The surface that this nanobody covers on an archaeal GRAM domain-containing protein is a patch of β-strands and adjoining loops, where exposed aromatic and aliphatic side chains lie among charged ones. All structures and binding effects described here are computed, not measured.

Target sequence: MKRVLPKGERLIMESWCKYIGGHSKLKERASGFLLLTNKRIVFESLVGAPFSKRPEVTMDIPLYAVKEMKLLEPGFIRKSVLTIVYVSPKESSKEEPSFLVKDYEGWVNALNKIKLGGISLV

Starting nanobody: QVQLQESGGGLVQAGGSLRLSCAASGNLSGLVDMGWYRQAPGKERELVAGIDDDGRTNYADSVKGRFTISRDNAKNTVYLQMNSLKPEDTAVYYCAVEIYRRGRGFIPIIYWGQGTQVTVSS

Folding the sequences together gives this model.
């Protein structure tokens, strides 16, 4: 099953990730893929038990809703953490999902391409 | 290109124990579920136990409380500890690895071992 992006939308970055909390409607940790396009940030969660998993889009965040993105540099043991602070357009709620990600430098480069105000590199 | 090497099968008396091992090698890039299926003569292959990258597990009802799955990520090896074995557990046990790789869509790939016979005598 391949992704099809709408016309004019381009994939900028895709990373394996683990969602570790911070969204009011998503209480449990989950592994999956975090995608950055020129228009939005999408979390594709692998929902279900081992060998019964399905991809499910559990977050779809338009870039205009993003207030801040915080990318924590990895330590000797800990992985990079990307936190996305946004206000949900539909529910007007402030959300701050956090993700463990690999490839810190790849994310630094990707975030520089989208020129959002409020990006914090920690 | 993933190869699976199973070991640990054999003949055991009812009430006994066996430990199955499966070492995976090759391209394991992705989000990886590891586990065990079994197939008895005249029956369909069924999931026995699975474990994902997060350590989340899944067991068939018929083996809950008797079988324990674990994995050693440093060795890319999955284990199935089978206790309190019953004649109904007699089957060929297959190691399975399911990998979700990066791309524009999820295309899960499943790899199978050659199988190891487990025979439980009364």
């Amino acid at each position: 099953m391949k992704r099809v992006l709408p016309k004019g939308e381009r994939l900028i970055m895709e990373s394996w990730c683990k969602y570790i909390g911070g969204h009011s409607k998503l209480k449990e940790r989950a592994s999956g893929f975090l995608l950055l396009t020129n228009k939005r940030i999408v979390f594709e969660s692998l929902v279900g038990a081992p060998f019964s998993k399905r991809p499910e889009v559990t977050m779809d965040i338009p870039l205009y809703a993003v207030k801040e993105m915080k990318l924590l540099e990895p330590g000797f043991i800990r992985k990079s953490v990307l936190t996305i602070v946004y206000v949900s357009p539909k529910e007007s709620s402030k959300e701050e999902p956090s993700f463990l990600v690999k490839d810190y430098e790849g994310w630094v480069n990707a975030l520089n391409k989208i020129k959002l105000g409020g990006i914090s590199l920690v | 290109q993933v190869q699976l090497q199973e070991s640990g099968g054999g003949l055991v008396q009812a009430g006994g124990s066996l430990r199955l091992s499966c070492a995976a090698s090759g391209n394991l890039s992705g989000l990886v579920d590891m586990g065990w299926y079994r197939q008895a003569p005249g029956k369909e292959r069924e999931l026995v136990a699975g474990i994902d990258d997060d350590g989340r597990t899944n067991y068939a009802d018929s083996v809950k409380g008797r079988f324990t799955i674990s994995r050693d990520n440093a060795k890319n090896t999955v284990y199935l500890q089978m206790n309190s074995l019953k004649p109904e557990d007699t089957a060929v046990y297959y190691c399975a690895v399911e990998i979700y790789r990066r791309g524009r869509g999820f295309i899960p790939i499943i790899y199978w071992g050659q199988g190891t016979q487990v025979t439980v005598s009364s």

Numbering is sequential along each chain, not by an antibody scheme. Initially, binder L31 lies across target W16, F33 and L46 on the strands, while binder D33, Y37, L47, A96 and E98 gather around F51 in a target loop. Binder D52 and D54 form salt bridges with target K53 and K18, respectively. Each variant alters the binder and is compared with the parent sequence, the best design up to that point.

D33W in CDR1 with I107L in CDR3 gives a far poorer predicted binder. Binder D33 originally rests against target P50, F51 and K53 and hydrogen-bonds to the F51 backbone, while I107 meets target K2. The variant cannot be placed reliably. An indole may be too bulky for the aspartate's niche, although neither substitution is tested alone.

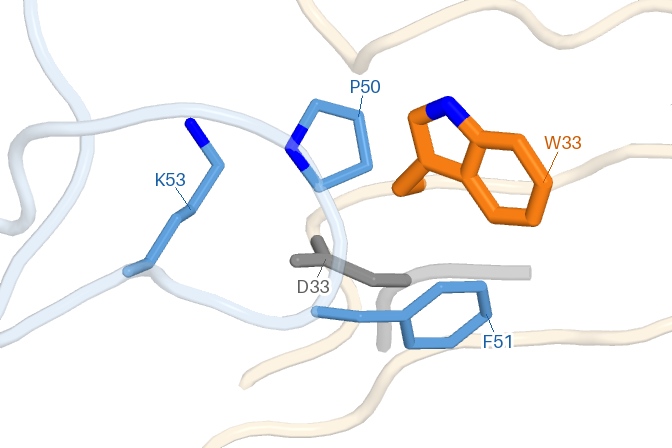
D33W beside target P50, F51 and K53, with the old side chain gray, the new one orange and target residues blue. These views use one predicted model apiece and draw its polar contacts as dashes; only those that persist from model to model count as bonds in the text.

The CDR1 pair M34I and G35R is computed to be strongly unfavorable. Both original residues only graze target F51, and no dependable complex emerges once they are replaced. Arginine plausibly demands space that glycine leaves open.

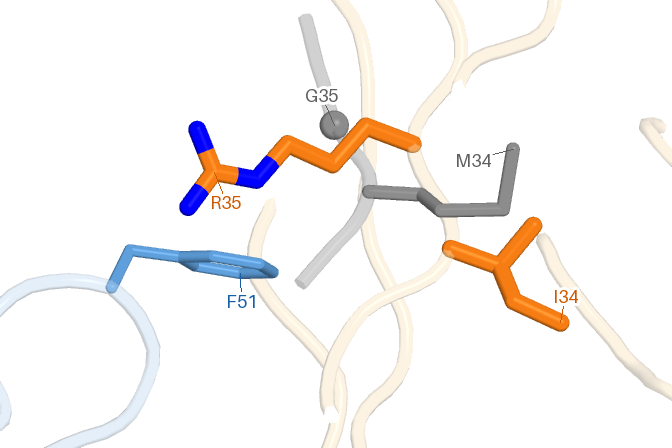
M34I and G35R near target F51.

Combining D33W with D52P in CDR2 yields a much poorer predicted binder. The variant, whose binding mode is uncertain, lacks both the carboxylate that bonds to the backbone of target F51 and the one that pairs with target K53. Proline may also distort CDR2.

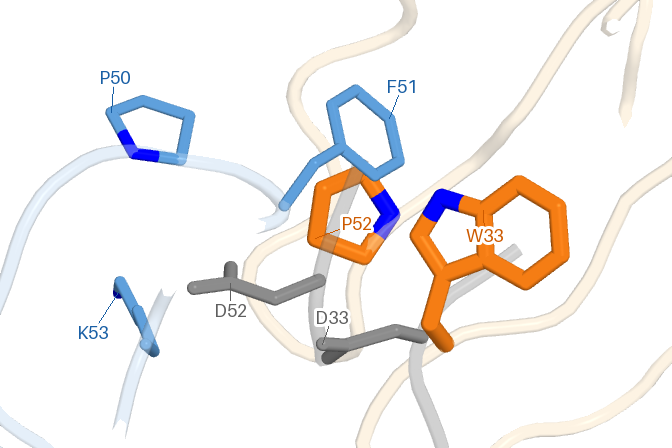
D33W and D52P with target P50, F51 and K53.

S29D in CDR1 with F106H in CDR3 is computed to be favorable, and this variant becomes the parent sequence. Where serine simply leans on target W16, aspartate hydrogen-bonds to it and forms a salt bridge with target K102. Histidine keeps phenylalanine's contact with target P55 but not those with E44 and L46. Elsewhere, binder D33 gains a salt bridge to target K53, and binder R56 no longer crowds that like charge. Better electrostatic pairing is a likely explanation, though the substitutions cannot be credited separately.

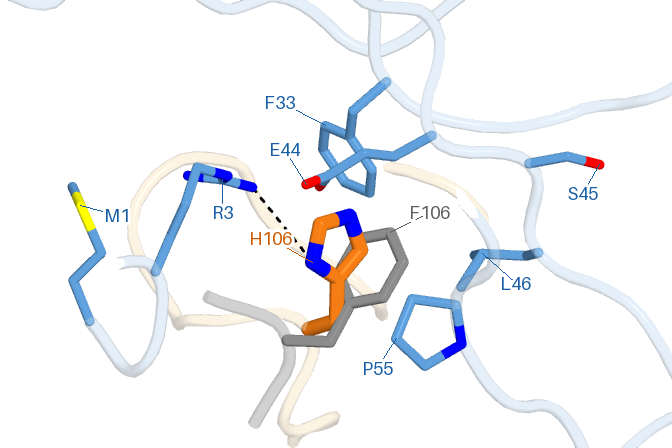
F106H among target residues including E44, L46 and P55.

G103Y and G105E in CDR3 produce a better predicted binder, and both are carried forward. Glycine 103's backbone hydrogen bond to target E14 gives way to tyrosine packing against target R3, F33, L35 and E44, and binder R104 reaches target L11. Position 105 only brushes target M1 before and after. The broader packing may help, but the contacts do not establish the source of the gain.

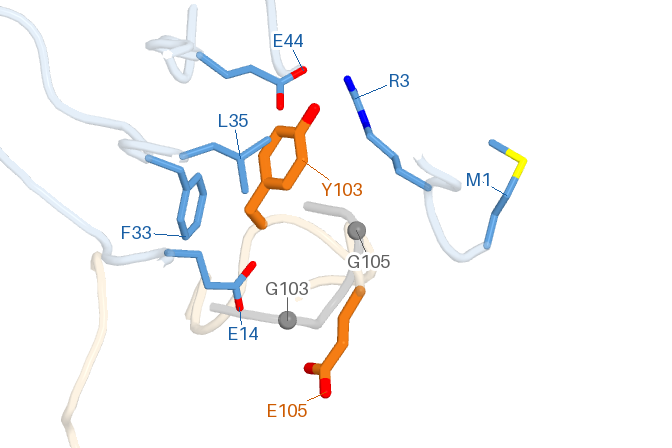
G103Y and G105E near target M1, R3, E14, F33, L35 and E44, with the old binder superimposed on the new pose.

G35D in CDR1 with E98W in CDR3 is computed to be highly unfavorable. In the parent sequence, E98 lies against target F51 and G35 sits at its margin. The variant has no trustworthy placement, perhaps because enlarging both residues leaves too little room for the phenyl ring.

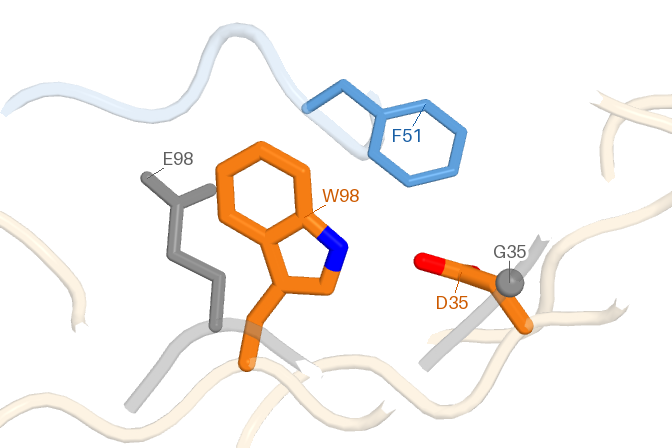
G35D and E98W around target F51.

L31I in CDR1, with Y103F and E105M in CDR3, is computed to be about neutral, so the parent sequence stands. Isoleucine covers the same strand residues as leucine and adds target F33. Phenylalanine retains target R3 and F33 but releases L35 and E44, and methionine finds no lasting partner. These changes may offset one another, or each may matter little.

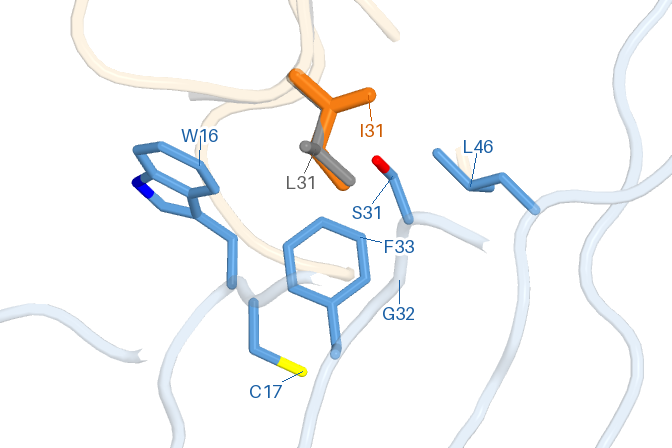
L31I against target W16, C17, S31, G32, F33 and L46.

With M34V in CDR1 and R56F in CDR2, the nanobody is a far poorer predicted binder. Position 34 remains peripheral, but phenylalanine cannot reproduce arginine's hydrogen bond to the backbone of target R29. Binder D29 also loses its bond to target W16, and binder L31 slips off target W16 and S31, suggesting that CDR1 is displaced.

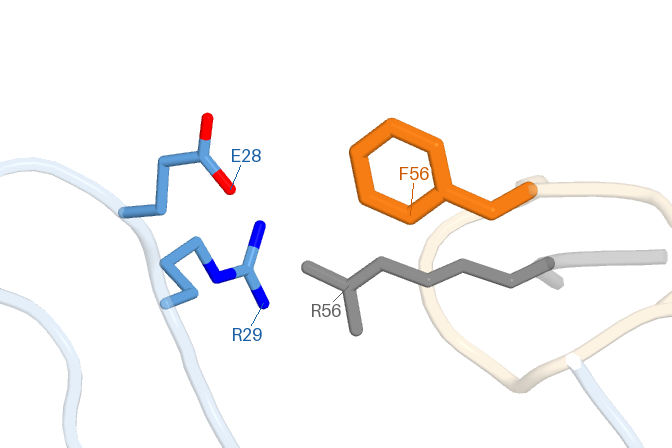
R56F beside target E28 and R29.

The CDR3 substitutions E98W and Y100L are computed to be unfavorable. Tryptophan extends the contact at 98 from target F51 to L46 and K53, and leucine meets target F33 and L46 as tyrosine does, while binder D52 loses touch with target P50. The contacts offer no clear cause, although removing an acid near target K53 or a ring beside target F33 could be costly.

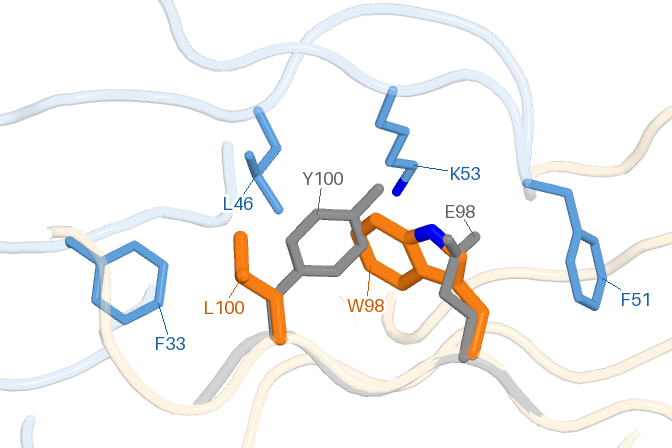
E98W and Y100L with target F33, L46, F51 and K53.

I51P and N58H in CDR2 make a much poorer predicted binder. Binder I51 hardly reaches the target, whereas N58 sits against target A49 and P50 and hydrogen-bonds to the P50 backbone. No reliable complex is obtained. Proline, which has no amide hydrogen, may disrupt the backbone that supports CDR2.

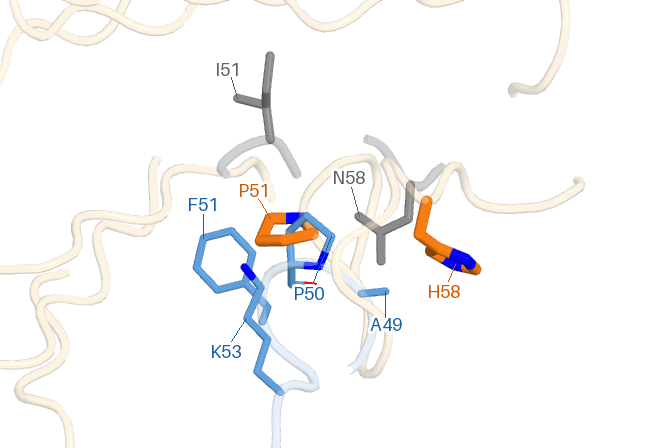
I51P and N58H near target A49, P50, F51 and K53, with the variant superimposed on the earlier design's pose.

G50M in CDR2 together with H106Q in CDR3 is computed to be unfavorable. Methionine presses on target P50 and F51, which glycine only skirts, and binder D33 loses its hydrogen bond to the F51 backbone. Glutamine gives up histidine's hydrogen bond to target R3 and its packing against P55. Either crowding at the loop or the lost CDR3 contacts could be responsible.

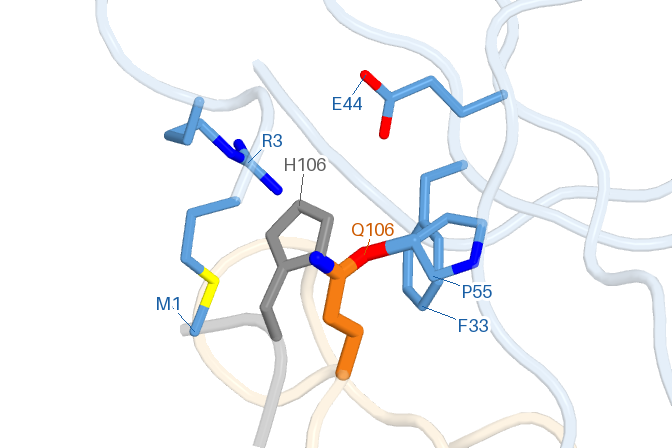
H106Q with target M1, R3, F33, E44 and P55.

I51L in CDR2, with V97L and I107L in CDR3, leaves predicted binding essentially unchanged and is not retained. These conservative substitutions involve little or no target contact. The salt bridge from binder D54 to target K18 disappears without an evident penalty.

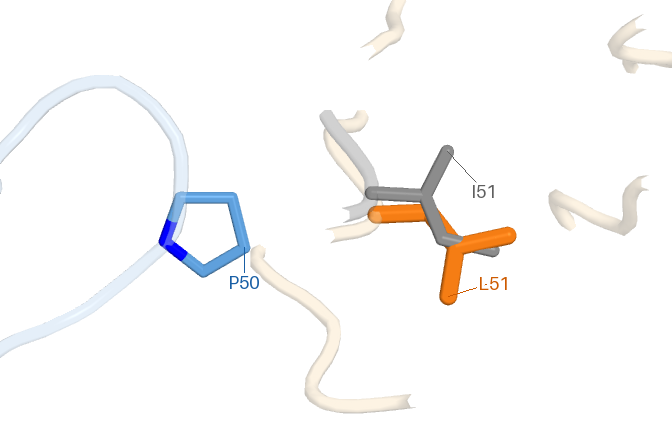
I51L near target P50.

G30Y and D33R in CDR1 give a far poorer predicted binder. Binder G30 lies at the fringe of target W16, while D33 engages both the backbone of target F51 and the charge of K53. The variant's geometry is uncertain, but arginine would be expected to repel the lysine that aspartate attracts.

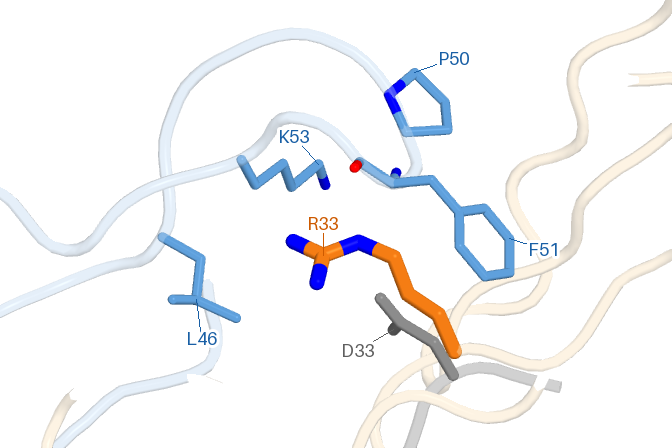
D33R beside target L46, P50, F51 and K53.

Y103K with R104Q in CDR3 is computed to be roughly neutral, and the parent sequence is kept. The tyrosine packing is lost, as are arginine's contact with target L11 and salt bridge to E14. In exchange, binder R102 and the backbone of K103 hydrogen-bond to target E14. This stretch of CDR3 apparently has alternative arrangements of similar value.

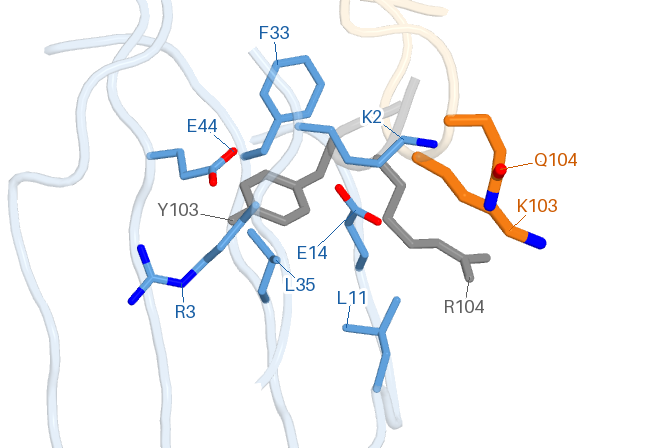
Y103K and R104Q among target residues including R3, L11, E14 and F33.

N58D in CDR2, with Y100W and Y103G in CDR3, produces a better predicted binder, which becomes the parent sequence. Tryptophan keeps tyrosine's contacts with target F33 and L46 and extends to K53 and P55. The restored glycine bonds through its backbone to target E14. Aspartate 58 stays against target A49 and P50 without asparagine's hydrogen bond, and binder D53 gains a salt bridge to target K18. The larger ring spanning strands and loop is a plausible contributor, though its effect is not isolated.

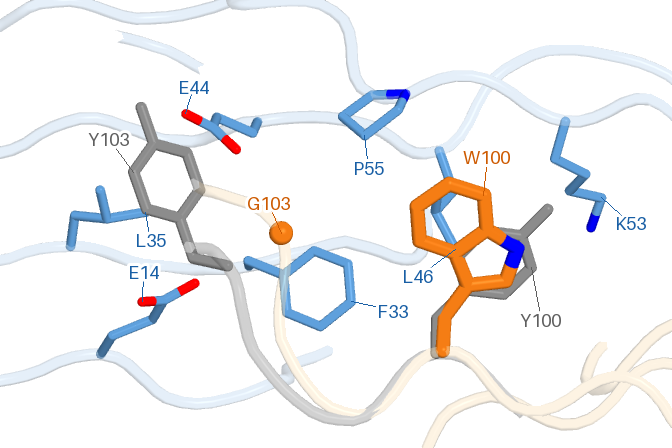
Y100W and Y103G with target E14, F33, L35, E44, L46, K53 and P55.

D54G in CDR2 with R101F in CDR3 is computed to be strongly unfavorable. Glycine forfeits the salt bridge to target K18 and the hydrogen bond to target S31, while position 101 stays marginal. Each of those bonds lapses harmlessly in an earlier variant, so the penalty may reflect their joint loss or a wider disturbance: binder D29 also loses its hydrogen bond to target W16, and binder D33 its salt bridge to target K53.

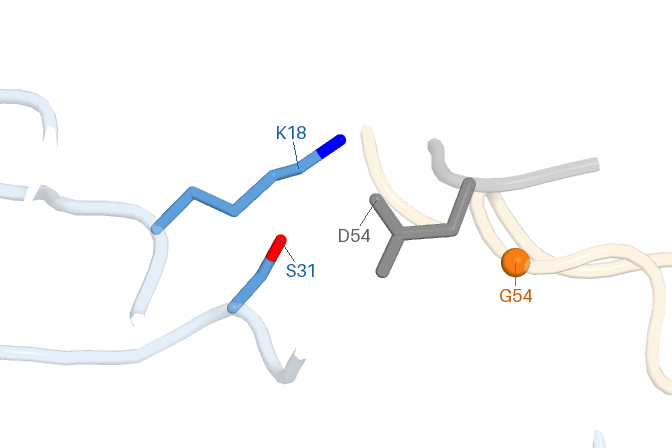
D54G beside target K18 and S31.

G50F in CDR2 and E98M in CDR3 result in a much poorer predicted binder. Methionine preserves glutamate's contact with target F51. Phenylalanine presses against target P50, F51 and K53, while binder D33 loses its packing and backbone hydrogen bond there. As with G50M, added bulk seems to displace the aspartate from the loop.

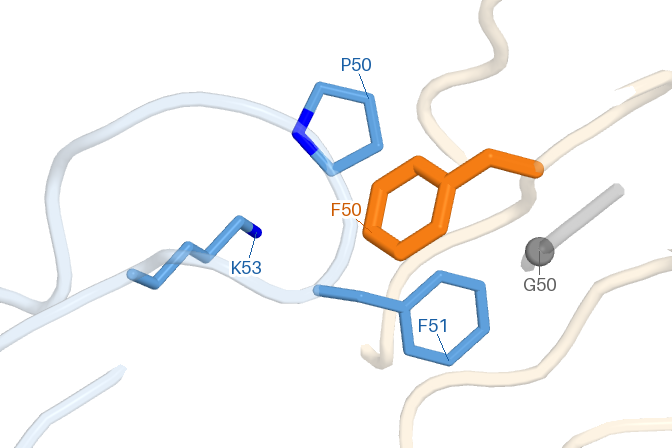
G50F against target P50, F51 and K53.

The best design overall carries S29D, N58D, Y100W, G105E and F106H, with position 103 back to glycine. It is a far better predicted binder than the starting nanobody, and its interface is modelled with confidence.

Final sequence: QVQLQESGGGLVQAGGSLRLSCAASGNLDGLVDMGWYRQAPGKERELVAGIDDDGRTDYADSVKGRFTISRDNAKNTVYLQMNSLKPEDTAVYYCAVEIWRRGREHIPIIYWGQGTQVTVSS

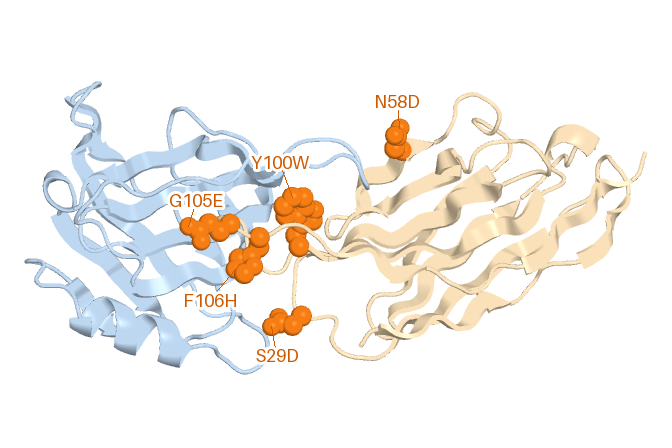
The final complex, with the target pale blue, the binder pale orange and side chains that differ from the start as orange spheres.

Against this target, the predictions favor hydrophobic packing bordered by acidic side chains. An aliphatic residue at binder 31 covers target W16, F33 and L46, and a large aromatic at 100 reaches from the strands to target K53 and P55. Binder Y37, L47, A96 and E98 enclose target F51, with glycines at 35 and 50 apparently leaving it room. Binder aspartates meet the target's lysines: 29 pairs with K102, 33 and 52 with K53, and 53 and 54 with K18. Binder positions 103 to 105 accept varied chemistry. Because the substitutions are tested in groups, the cautions are inferences, but the predictions disfavor bulk or positive charge at binder 33, larger residues at 35 and 50, tryptophan at 98, proline at 51 or 52, and removal of the polar side chains at 54 and 56.